# An antibody Fv against a cyanobacterial transcriptional regulator

An arginine in a loop, flanked by helices, was the most distinctive residue of this site on a putative transcriptional regulator from Cyanophyceae. It offered a charge to pair with, a long side chain to lie against and a backbone available for hydrogen bonding. All structures and binding outcomes described here were computed by a predictive model, not measured.

Target: MKKMYCRLAVLMAEKDPQLSQRQLAEDTKLGVTTINRLFRNDFSRVDTHTIETLCLYFRCEIGDLFVLRKVE

Starting Fv: VH: EVQLVESGGGLVQPGGSLRLSCAASGFTDDFDYFHWVRQAPGKGLEWVASIIDYTDFAYYADSVKGRFTISADTSKNTAYLQMNSLRAEDTAVYYCARAESTKLLGGFTYWGQGTLVTVSS VL: DIQMTQSPSSLSASVGDRVTITCRASQSVKYRLAWYQQKPGKAPKLLIYSATKLASGVPSRFSGSRSGTDFTLTISSLQPEDFATYYCQQAFRFPDTFGQGTKVEIK

Computed backbone of the complex, before any changes:
């Protein structure tokens, strides 16, 4: 079964290995809980504002942030 | 019709301050960077600062870091550049710019006409 | 910081000539490169985005290409209105550095 996978952890590490989830939340004005759930891939919904803001922050397309991955 | 209009340029003494404004109109998307780019007389383009207009997230060129502050007011669709401790080398035409939202990985589609800042005794 | 090195700094060409301007990035910027045209007293105008894509309203005689960290702007048949200075800009990582410019003069 393929499941949506958020590459937030990868994008954070590529931008700045010392970038924390708390700093990201502060920089983007997104909730720390929202960031944490995306980081852990523990989510069932994502609002458009969150997607847009993260794509602007990381200067990426939606397909760089979210991909489909096979899960066992 | 998309339009960017800069204002606030002028003559100022070294060590002085100016605040530039960039008023945006006609944009259908609210989610993008405002950028400031400057050009000294007879010289090339230099990126100065960028902000995501509804956040506090801003980046600065090393040459202006600590002296300039970029901000935005989303209710007025306007970005600002507060320039403090001005130096002669800050003399330039200051442009504001934005990308088209569908071209996030692209360049700046929209530019204002620029506002001249002259820093001279 | 990513440095963008443009060449040549200036050139002279005749109407109808094929003109090539190059830009080299000091490290990979993937396809996040733009080309601008600037005429005296005017704001820059976007020509090419994402290294190879023609901006809206730009004549098809302009094209962009990428080979690794080397980027090329080509004008297939130079026209009198193409007298201008051309800049590349990377938009991969702040600071969004520009090349130093290439002035194209029409003979």
């Amino acid at each position: 079964m393929k499941k949506m996978y958020c590459r937030l952890a990868v994008l954070m590490a590529e931008k700045d290995p010392q970038l924390s989830q708390r700093q990201l939340a502060e920089d983007t004005k997104l909730g720390v809980t929202t960031i944490n759930r995306l980081f852990r891939n523990d989510f069932s919904r994502v609002d458009t504002h969150t997607i847009e803001t993260l794509c602007l922050y990381f200067r990426c397309e939606i397909g760089d942030l979210f991909v489909l991955r096979k899960v066992e | 019709e998309v339009q960017l209009v800069e204002s606030g340029g002028g003559l100022v003494q070294p060590g002085g301050s100016l605040r530039l404004s960039c008023a945006a109109s006609g944009f259908t998307d609210d989610f993008d960077y405002f950028h400031w780019v400057r050009q000294a007389p007879g010289k090339g383009l230099e990126w100065v600062a960028s902000i995501i207009d509804y956040t506090d997230f801003a980046y600065y060129a090393d040459s202006v870091k600590g002296r300039f502050t970029i901000s935005a007011d989303t209710s007025k669709n306007t970005a600002y550049l507060q320039m403090n401790s001005l130096r002669a080398e800050d003399t330039a035409v200051y442009y504001c710019a934005r990308a088209e939202s569908t071209k996030l990985l692209g360049g700046f589609t929209y530019w204002g006409q620029g506002t001249l800042v002259t820093v001279s005794s | 910081d990513i440095q963008m090195t443009q060449s040549p700094s200036s050139l002279s060409a005749s109407v109808g000539d094929r003109v090539t301007i190059t830009c080299r990035a000091s490290q990979s910027v993937k396809y996040r490169l733009a080309w601008y045209q600037q005429k005296p007293g005017k704001a820059p105008k976007l020509l090419i985005y994402s290294a190879t894509k023609l901006a809206s309203g730009v004549p098809s005689r302009f094209s962009g290409s990428r080979s690794g960290t080397d980027f090329t702007l080509t004008i297939s048949s130079l026209q009198p209105e193409d007298f201008a200075t051309y800049y590349c800009q990377q938009a991969f990582r702040f600071p969004d550095t520009f090349g130093q410019g290439t002035k194209v003069e029409i003979k």

Binder residues are marked HC (heavy chain) or LC (light chain), and unmarked residues belong to the target. Numbering is sequential along each chain and follows no antibody scheme.

Initially, that arginine, Arg59, was surrounded by HC Leu105 and LC Arg32, Phe94 and Asp96. HC CDR1 and CDR2 covered the neighboring helix around Leu56. Each step edited the best design so far, called the parent.

## Step 1

The edits were HC phenylalanine 31 to lysine, HC phenylalanine 57 to valine and LC alanine 91 to tryptophan. HC Phe31 had grazed His49, Glu52 and Leu56, HC Phe57 had rested on Asp27 and Tyr57, and LC Ala91, in CDR3, had brushed Arg59.

The calculation strongly favored this variant, which became the parent. HC Lys31 formed a salt bridge with Glu52, HC Val57 kept its predecessor's partners, and the LC Trp91 backbone hydrogen-bonded to Arg59. Either new polar contact may have helped.

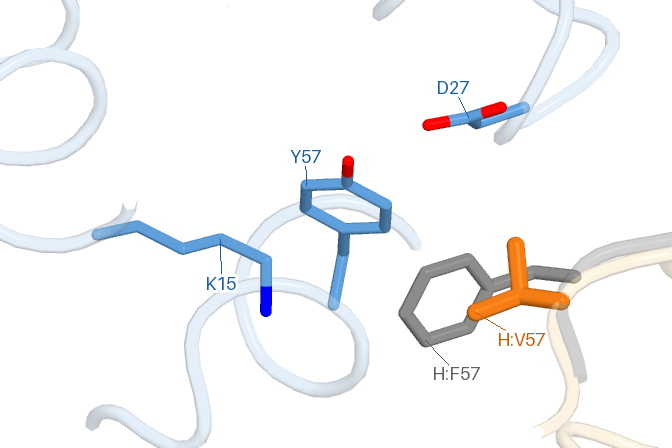
HC phenylalanine 57 to valine beside Asp27 and Tyr57, with the old side chain gray, the new one orange and target residues blue. Only one of the repeated predictions is pictured each time, with dashes for its possible hydrogen bonds; only those that persist from model to model count as bonds in the text.

## Step 2

HC threonine 55 to asparagine and aspartate 56 to threonine, in CDR2, accompanied HC threonine 102 to isoleucine, in CDR3. The first had touched Thr28, the second had paired with Lys29, and the third had no lasting partner.

The set was disfavored. HC Asn55 bonded to the Asp27 backbone, but the Lys29 salt bridge and the bond from HC Tyr54 to Thr53 disappeared, perhaps outweighing the gains.

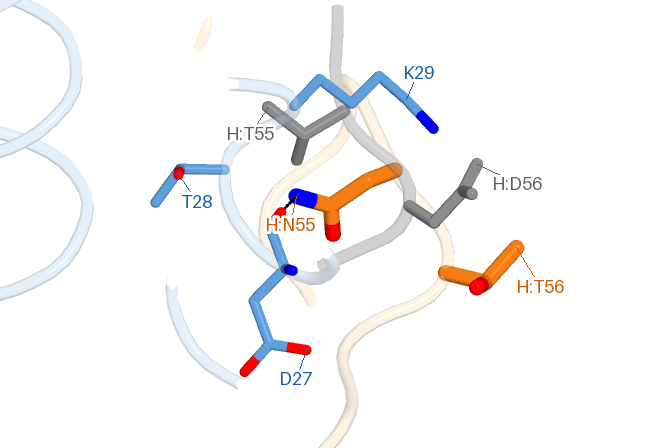
HC threonine 55 to asparagine and aspartate 56 to threonine near Asp27, Thr28 and Lys29.

## Step 3

This step changed HC tyrosine 59 to valine, threonine 102 to asparagine and leucine 105 to phenylalanine. HC Tyr59 had hydrogen-bonded to Lys15, HC Thr102 was unengaged, and HC Leu105 had covered Cys60 and Glu61.

The calculation strongly disfavored the result and found no reliable pose. Valine lacks a hydroxyl and phenylalanine needs more room, but the cause remained uncertain.

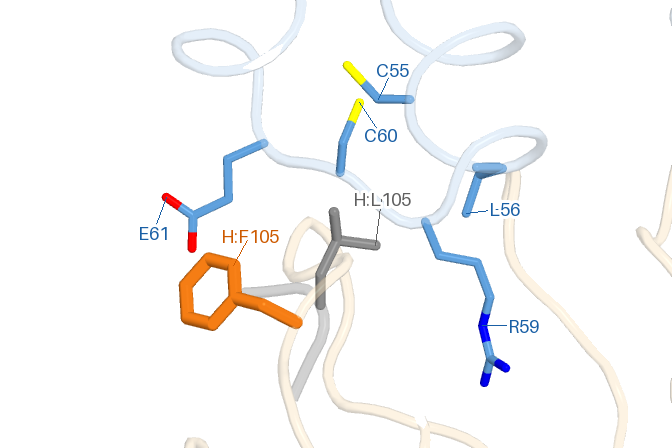
HC leucine 105 to phenylalanine, laid onto the parent's pose, near Arg59, Cys60 and Glu61.

## Step 4

HC tyrosine 33 to glutamate came with HC tyrosine 54 to phenylalanine and leucine 105 to isoleucine. Both tyrosines had leaned on Leu56, with HC Tyr33 bonding to its backbone and HC Tyr54 to Thr53. HC Leu105 had met Cys60 and Glu61.

Strongly disfavored, the variant could not be placed with confidence. A carboxylate would plausibly be a poor neighbor for nonpolar Leu56.

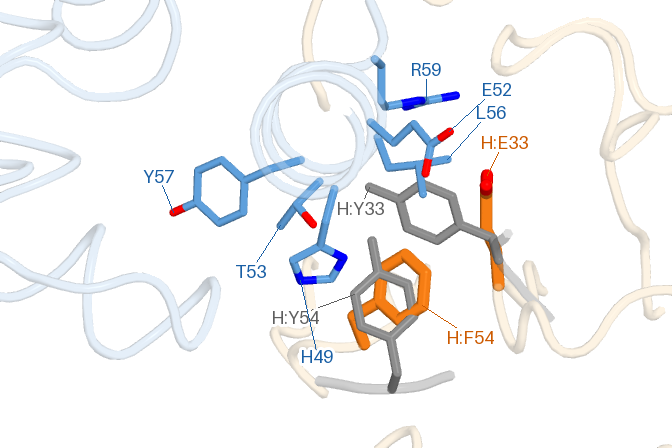
HC tyrosine 54 to phenylalanine and tyrosine 33 to glutamate around Thr53, Leu56 and Tyr57.

## Step 5

The edits were HC histidine 35 to glutamine, aspartate 56 to leucine and leucine 105 to arginine. The originals had, respectively, skimmed Arg59, paired with Lys29 and covered Cys60 and Glu61.

The calculation disfavored this by a wide margin. HC Gln35 found no partner, HC Leu56 scarcely reached Lys29, and HC Arg105 retained only Glu61. Losing both a charge pair and nonpolar cover probably contributed.

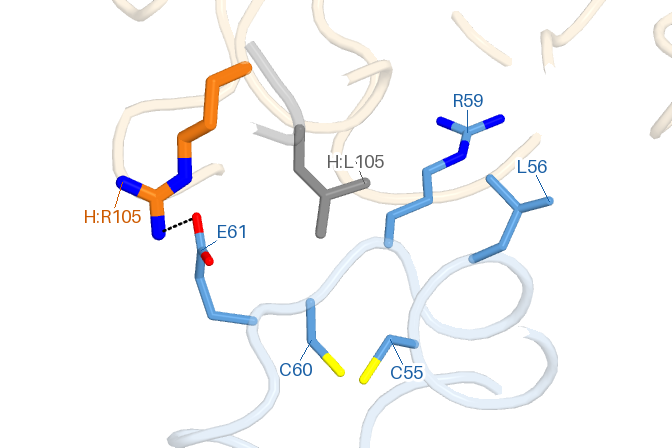
HC leucine 105 to arginine beside Arg59, Cys60 and Glu61.

## Step 6

HC lysine 31 to glutamate and tyrosine 33 to tryptophan joined LC arginine 32 to asparagine. HC Lys31 had paired with Glu52, HC Tyr33 had held Leu56, and LC Arg32 had engaged Asp64 and the Arg59 backbone.

These CDR1 edits were strongly disfavored, leaving no trustworthy pose. Repulsion from Glu52 and a poor fit for the larger ring were possible causes.

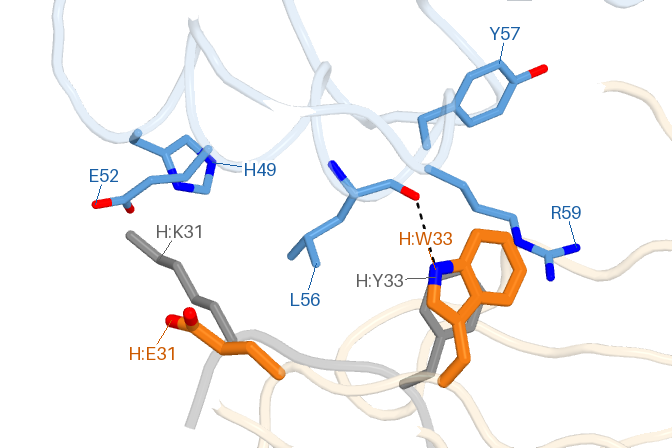
HC tyrosine 33 to tryptophan and lysine 31 to glutamate near Glu52, Leu56 and Arg59.

## Step 7

This step combined HC tyrosine 54 to isoleucine, HC threonine 55 to leucine and LC tryptophan 91 to tyrosine. HC Tyr54 had contacted His49, Thr53 and Leu56, HC Thr55 had touched Thr28, and LC Trp91 had bonded to Arg59.

Favored by the calculation, the variant became the parent. HC Ile54 sat on Leu56, while HC Leu55 spanned Thr28 and Thr53 and bonded through its backbone to Lys29. LC Tyr91 preserved the backbone bond to Arg59, and HC Tyr33 gained one to the Tyr57 main chain. Aliphatic packing across the helices may have offset the loss of HC Asp56's salt bridge.

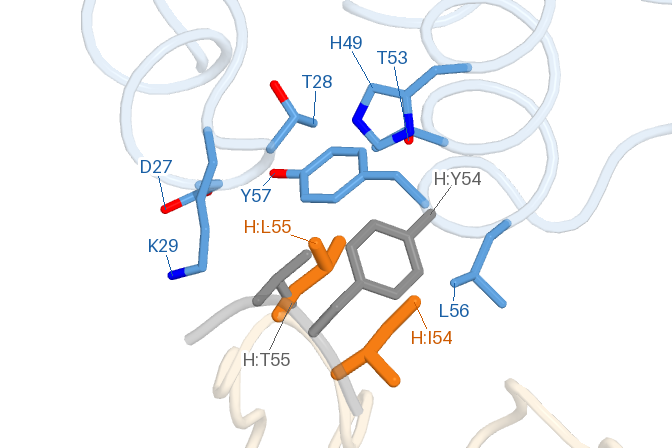
HC tyrosine 54 to isoleucine and threonine 55 to leucine among Thr28, Lys29, Thr53 and Leu56.

## Step 8

The edits were HC tyrosine 33 to aspartate, HC leucine 104 to threonine and LC phenylalanine 94 to isoleucine. Both rings had lain against Arg59, HC Tyr33 also holding Leu56 and Tyr57, while HC Leu104 had touched Cys60.

The calculation strongly disfavored them and gave no dependable pose. Stripping aromatic surfaces from around the arginine was a plausible reason.

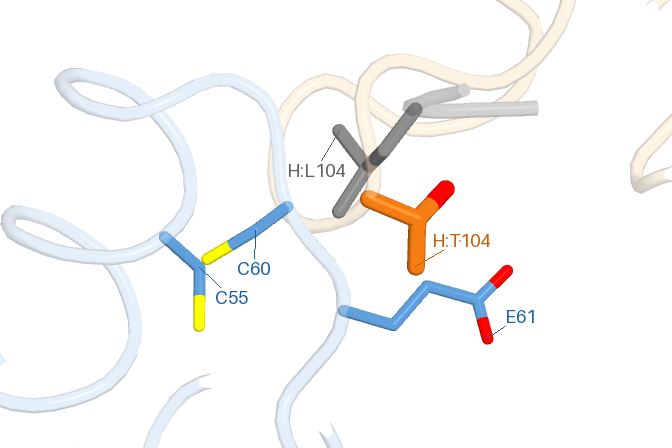
HC leucine 104 to threonine near Cys55, Cys60 and Glu61.

## Step 9

HC leucine 55 to lysine, leucine 104 to asparagine and leucine 105 to glycine were made together. The first had spanned Thr28 and Thr53, and the others had met Cys60 and Glu61, respectively.

This combination was disfavored. HC Lys55 found a salt bridge with Glu26, but the edited CDR3 positions largely let go, and HC Tyr33 and Ile54 left Leu56. The charge pair apparently could not replace that packing.

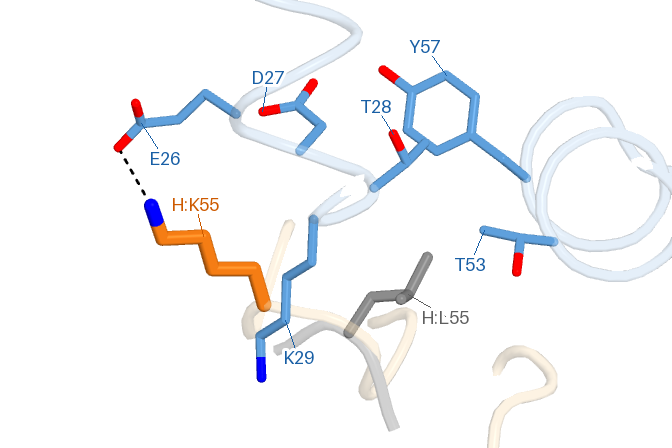
HC leucine 55 to lysine near Glu26, Asp27, Thr28 and Lys29.

## Step 10

HC glutamate 100 to aspartate and serine 101 to histidine altered CDR3 residues with no persistent target contact.

The calculation was indifferent, and the parent stayed. Neither new residue engaged the target, which probably explained the tie despite some added packing by HC Leu104 and Leu105.

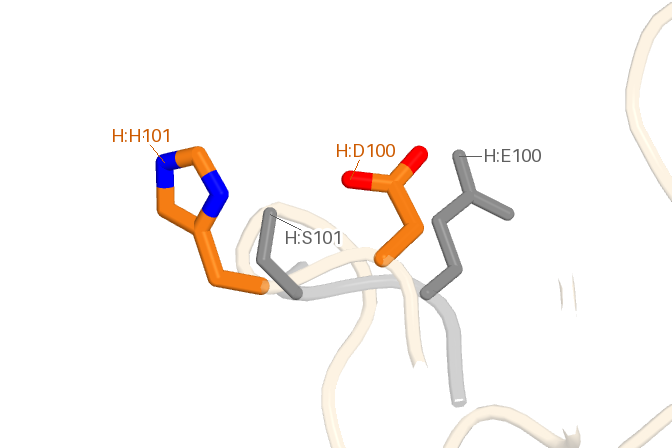
HC glutamate 100 to aspartate and serine 101 to histidine, with no target residue near enough to draw.

## Step 11

The edits were LC lysine 30 to asparagine, arginine 93 to glutamine and aspartate 96 to glutamate. LC Lys30 had paired with Glu14 while near the like-charged Arg7, LC Arg93 had bonded to the Glu14 backbone, and LC Asp96 had paired with Arg59.

The calculation disfavored the variant. LC Gln93 and Glu96 maintained their predecessors' bonds, but LC Asn30 disengaged, LC Arg32 lost Asp64 and LC Phe94 left Arg59. Those losses likely mattered more than the relief near Arg7.

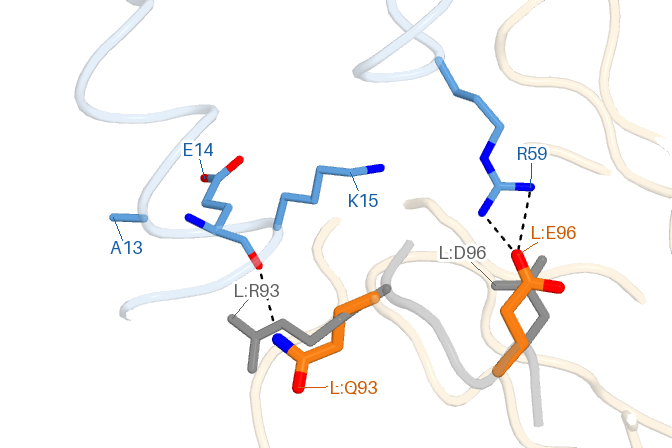
LC arginine 93 to glutamine and aspartate 96 to glutamate beside Glu14, Lys15 and Arg59.

## Step 12

HC leucine 55 to phenylalanine accompanied LC tyrosine 91 to methionine and arginine 93 to tyrosine. HC Leu55 had contacted Thr28, Lys29 and Thr53, and the LC residues had bonded to Arg59 and Glu14, respectively.

The result was disfavored. LC Met91 kept its backbone bond, but LC Tyr93 only grazed the target. HC Phe55 spread onto Leu56 and Tyr57 as HC Ile54 and Ile52 lost contacts there, suggesting that the ring displaced its neighbors.

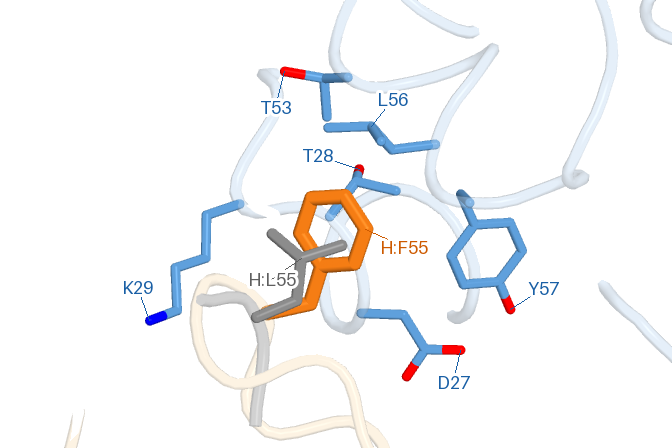
HC leucine 55 to phenylalanine among Thr28, Thr53, Leu56 and Tyr57.

## Step 13

This step changed HC lysine 31 to leucine, isoleucine 52 to tyrosine and tyrosine 59 to glutamate. HC Lys31 by now only brushed Leu56, HC Ile52 had rested on Leu56 and Tyr57, and HC Tyr59 had bonded to Lys15.

The variant was heavily disfavored, and no convincing pose emerged. Crowding by HC Tyr52 was one possible explanation.

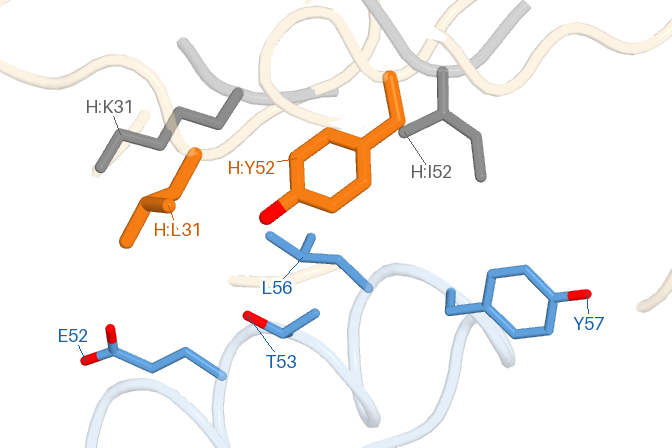
HC isoleucine 52 to tyrosine and lysine 31 to leucine near Glu52, Leu56 and Tyr57.

## Step 14

HC tyrosine 33 to glutamate joined LC arginine 32 to glutamine and phenylalanine 94 to methionine. All the original residues had contacted Arg59.

The calculation strongly disfavored the set and could not settle on a pose. As in step 8, removing the rings around Arg59 may have been costly, even with an acid offered in exchange.

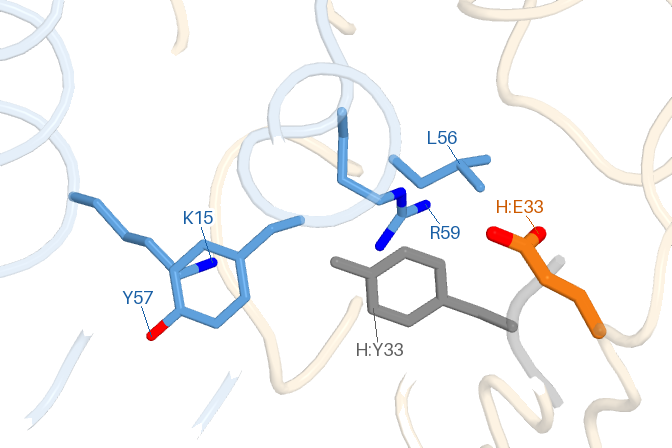
HC tyrosine 33 to glutamate near Leu56, Tyr57 and Arg59.

## Step 15

The edits were HC leucine 104 to threonine and LC arginine 32 to aspartate. HC Leu104 had touched Cys60, and LC Arg32 had engaged Asp64 and the Arg59 backbone.

The calculation favored this pair, which was carried forward. HC Thr104 made no lasting contact, whereas LC Asp32 formed a salt bridge with Lys15. LC Phe92 and Arg93 closed against that lysine as HC Tyr59 released it. Pairing its charge was the likelier benefit, although neither edit was tested alone.

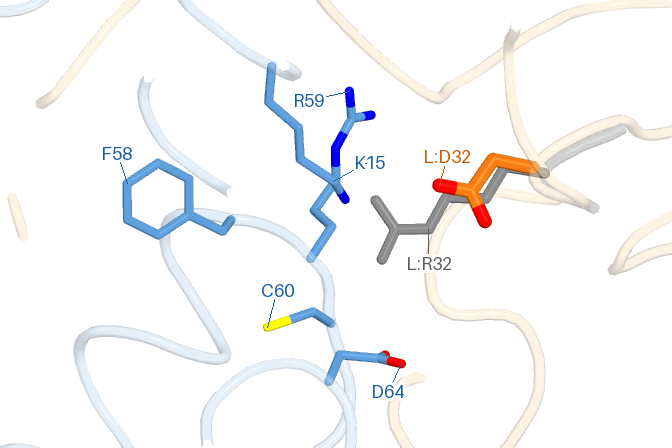
LC arginine 32 to aspartate with Lys15, Arg59 and Asp64.

## Step 16

HC leucine 55 to isoleucine and leucine 105 to phenylalanine came with LC phenylalanine 94 to histidine. HC Leu55 had contacted Thr28, Lys29 and Thr53, HC Leu105 had covered Cys60 and Glu61, and LC Phe94 had flanked Arg59.

The variant was strongly disfavored, and its pose shifted. HC Ile55 lay on Thr53 and Leu56, and HC Phe105 reached Arg59, but LC His94 scarcely did. HC Tyr33 lost its bonds to the target backbone, suggesting that the altered shapes had disturbed the center of the interface.

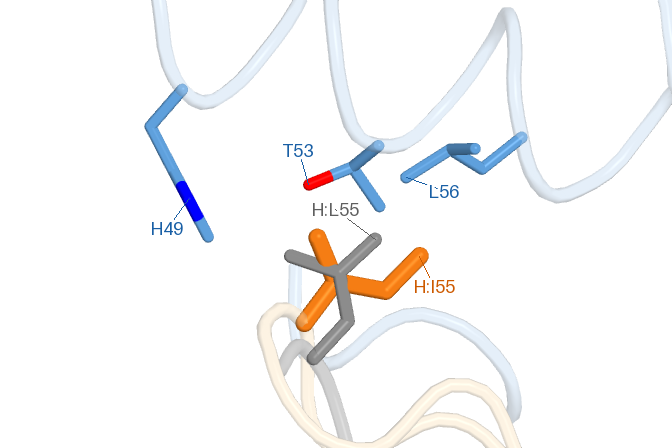
HC leucine 55 to isoleucine near His49, Thr53 and Leu56, with the parent laid onto the new pose.

## Step 17

This step paired HC isoleucine 52 to leucine with HC serine 101 to histidine. The isoleucine had touched Leu56 and Tyr57, while the serine was unengaged.

Neither favored nor disfavored, the edits were not retained. HC Leu52 kept only Leu56, which HC Tyr33 released. New contacts from HC Val57 and Tyr59 to the target's Tyr57 may have compensated.

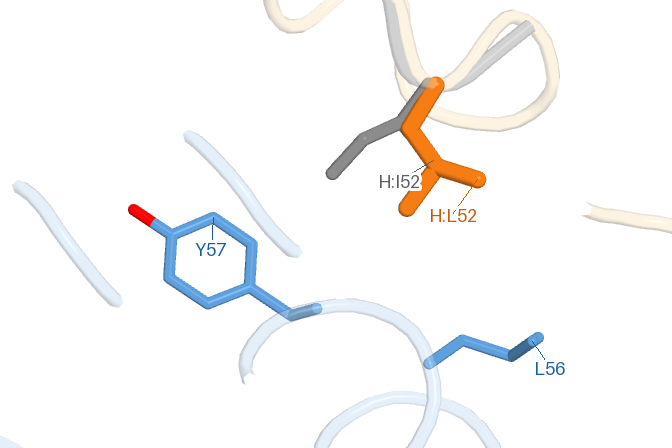
HC isoleucine 52 to leucine beside Leu56 and Tyr57.

## Step 18

The edits were HC tyrosine 33 to proline, LC lysine 30 to histidine and LC phenylalanine 92 to serine. HC Tyr33 had held Leu56, Tyr57 and Arg59, LC Lys30 had paired with Glu14, and LC Phe92 had covered Glu14 and Lys15.

The calculation strongly disfavored the variant and yielded no credible pose. Both chains may have lost their footholds at once.

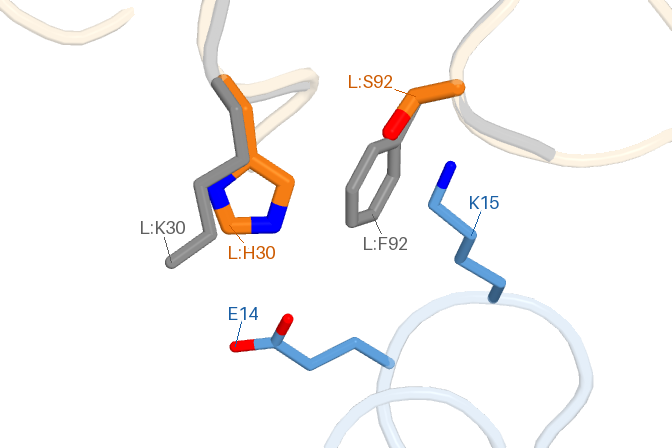
LC lysine 30 to histidine and phenylalanine 92 to serine, laid onto the parent's pose, near Glu14 and Lys15.

## What the predictions favored

The best design came from step 15, incorporated steps 1 and 7, and was strongly favored over the start. Its new residues were HC Lys31, Ile54, Leu55, Val57 and Thr104, and LC Asp32 and Tyr91.

Final Fv: VH: EVQLVESGGGLVQPGGSLRLSCAASGFTDDKDYFHWVRQAPGKGLEWVASIIDILDVAYYADSVKGRFTISADTSKNTAYLQMNSLRAEDTAVYYCARAESTKTLGGFTYWGQGTLVTVSS VL: DIQMTQSPSSLSASVGDRVTITCRASQSVKYDLAWYQQKPGKAPKLLIYSATKLASGVPSRFSGSRSGTDFTLTISSLQPEDFATYYCQQYFRFPDTFGQGTKVEIK

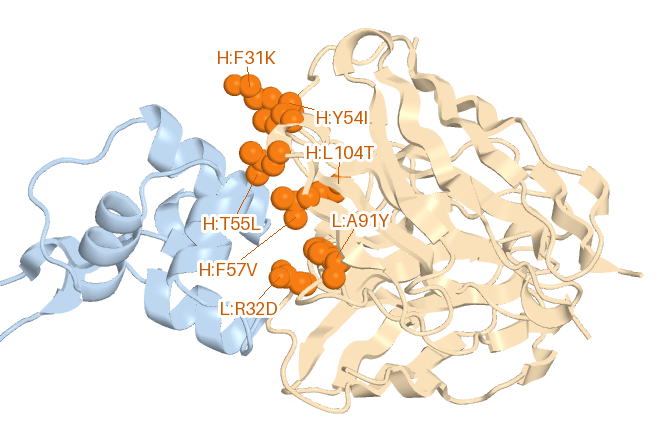
The final complex, with the target pale blue, the binder pale orange and side chains that differ from the start as orange spheres.

The predictions favored enclosing Arg59 with aromatic rings at HC 33 and LC 94 and an acid at LC 96. LC 91 contributed a backbone bond that several side chains supported. Tyrosine suited HC 33, apparently because it could both pack and hydrogen-bond to the helix backbone.

The helical surface around Leu56, Thr53 and Thr28 was best matched by aliphatic residues at HC 52, 54 and 55, while leucine at HC 105 covered Cys60 and Glu61. Glu14 and Lys15 were met by opposite charges, LC Lys30 and Asp32, with support from LC Phe92 and Arg93.

The predictions argued against replacing HC Tyr33, HC Leu105 or LC Phe94, and against large rings at HC 52 or 55. Every such variant was disfavored, although each also carried other edits, so these preferences remained inferences.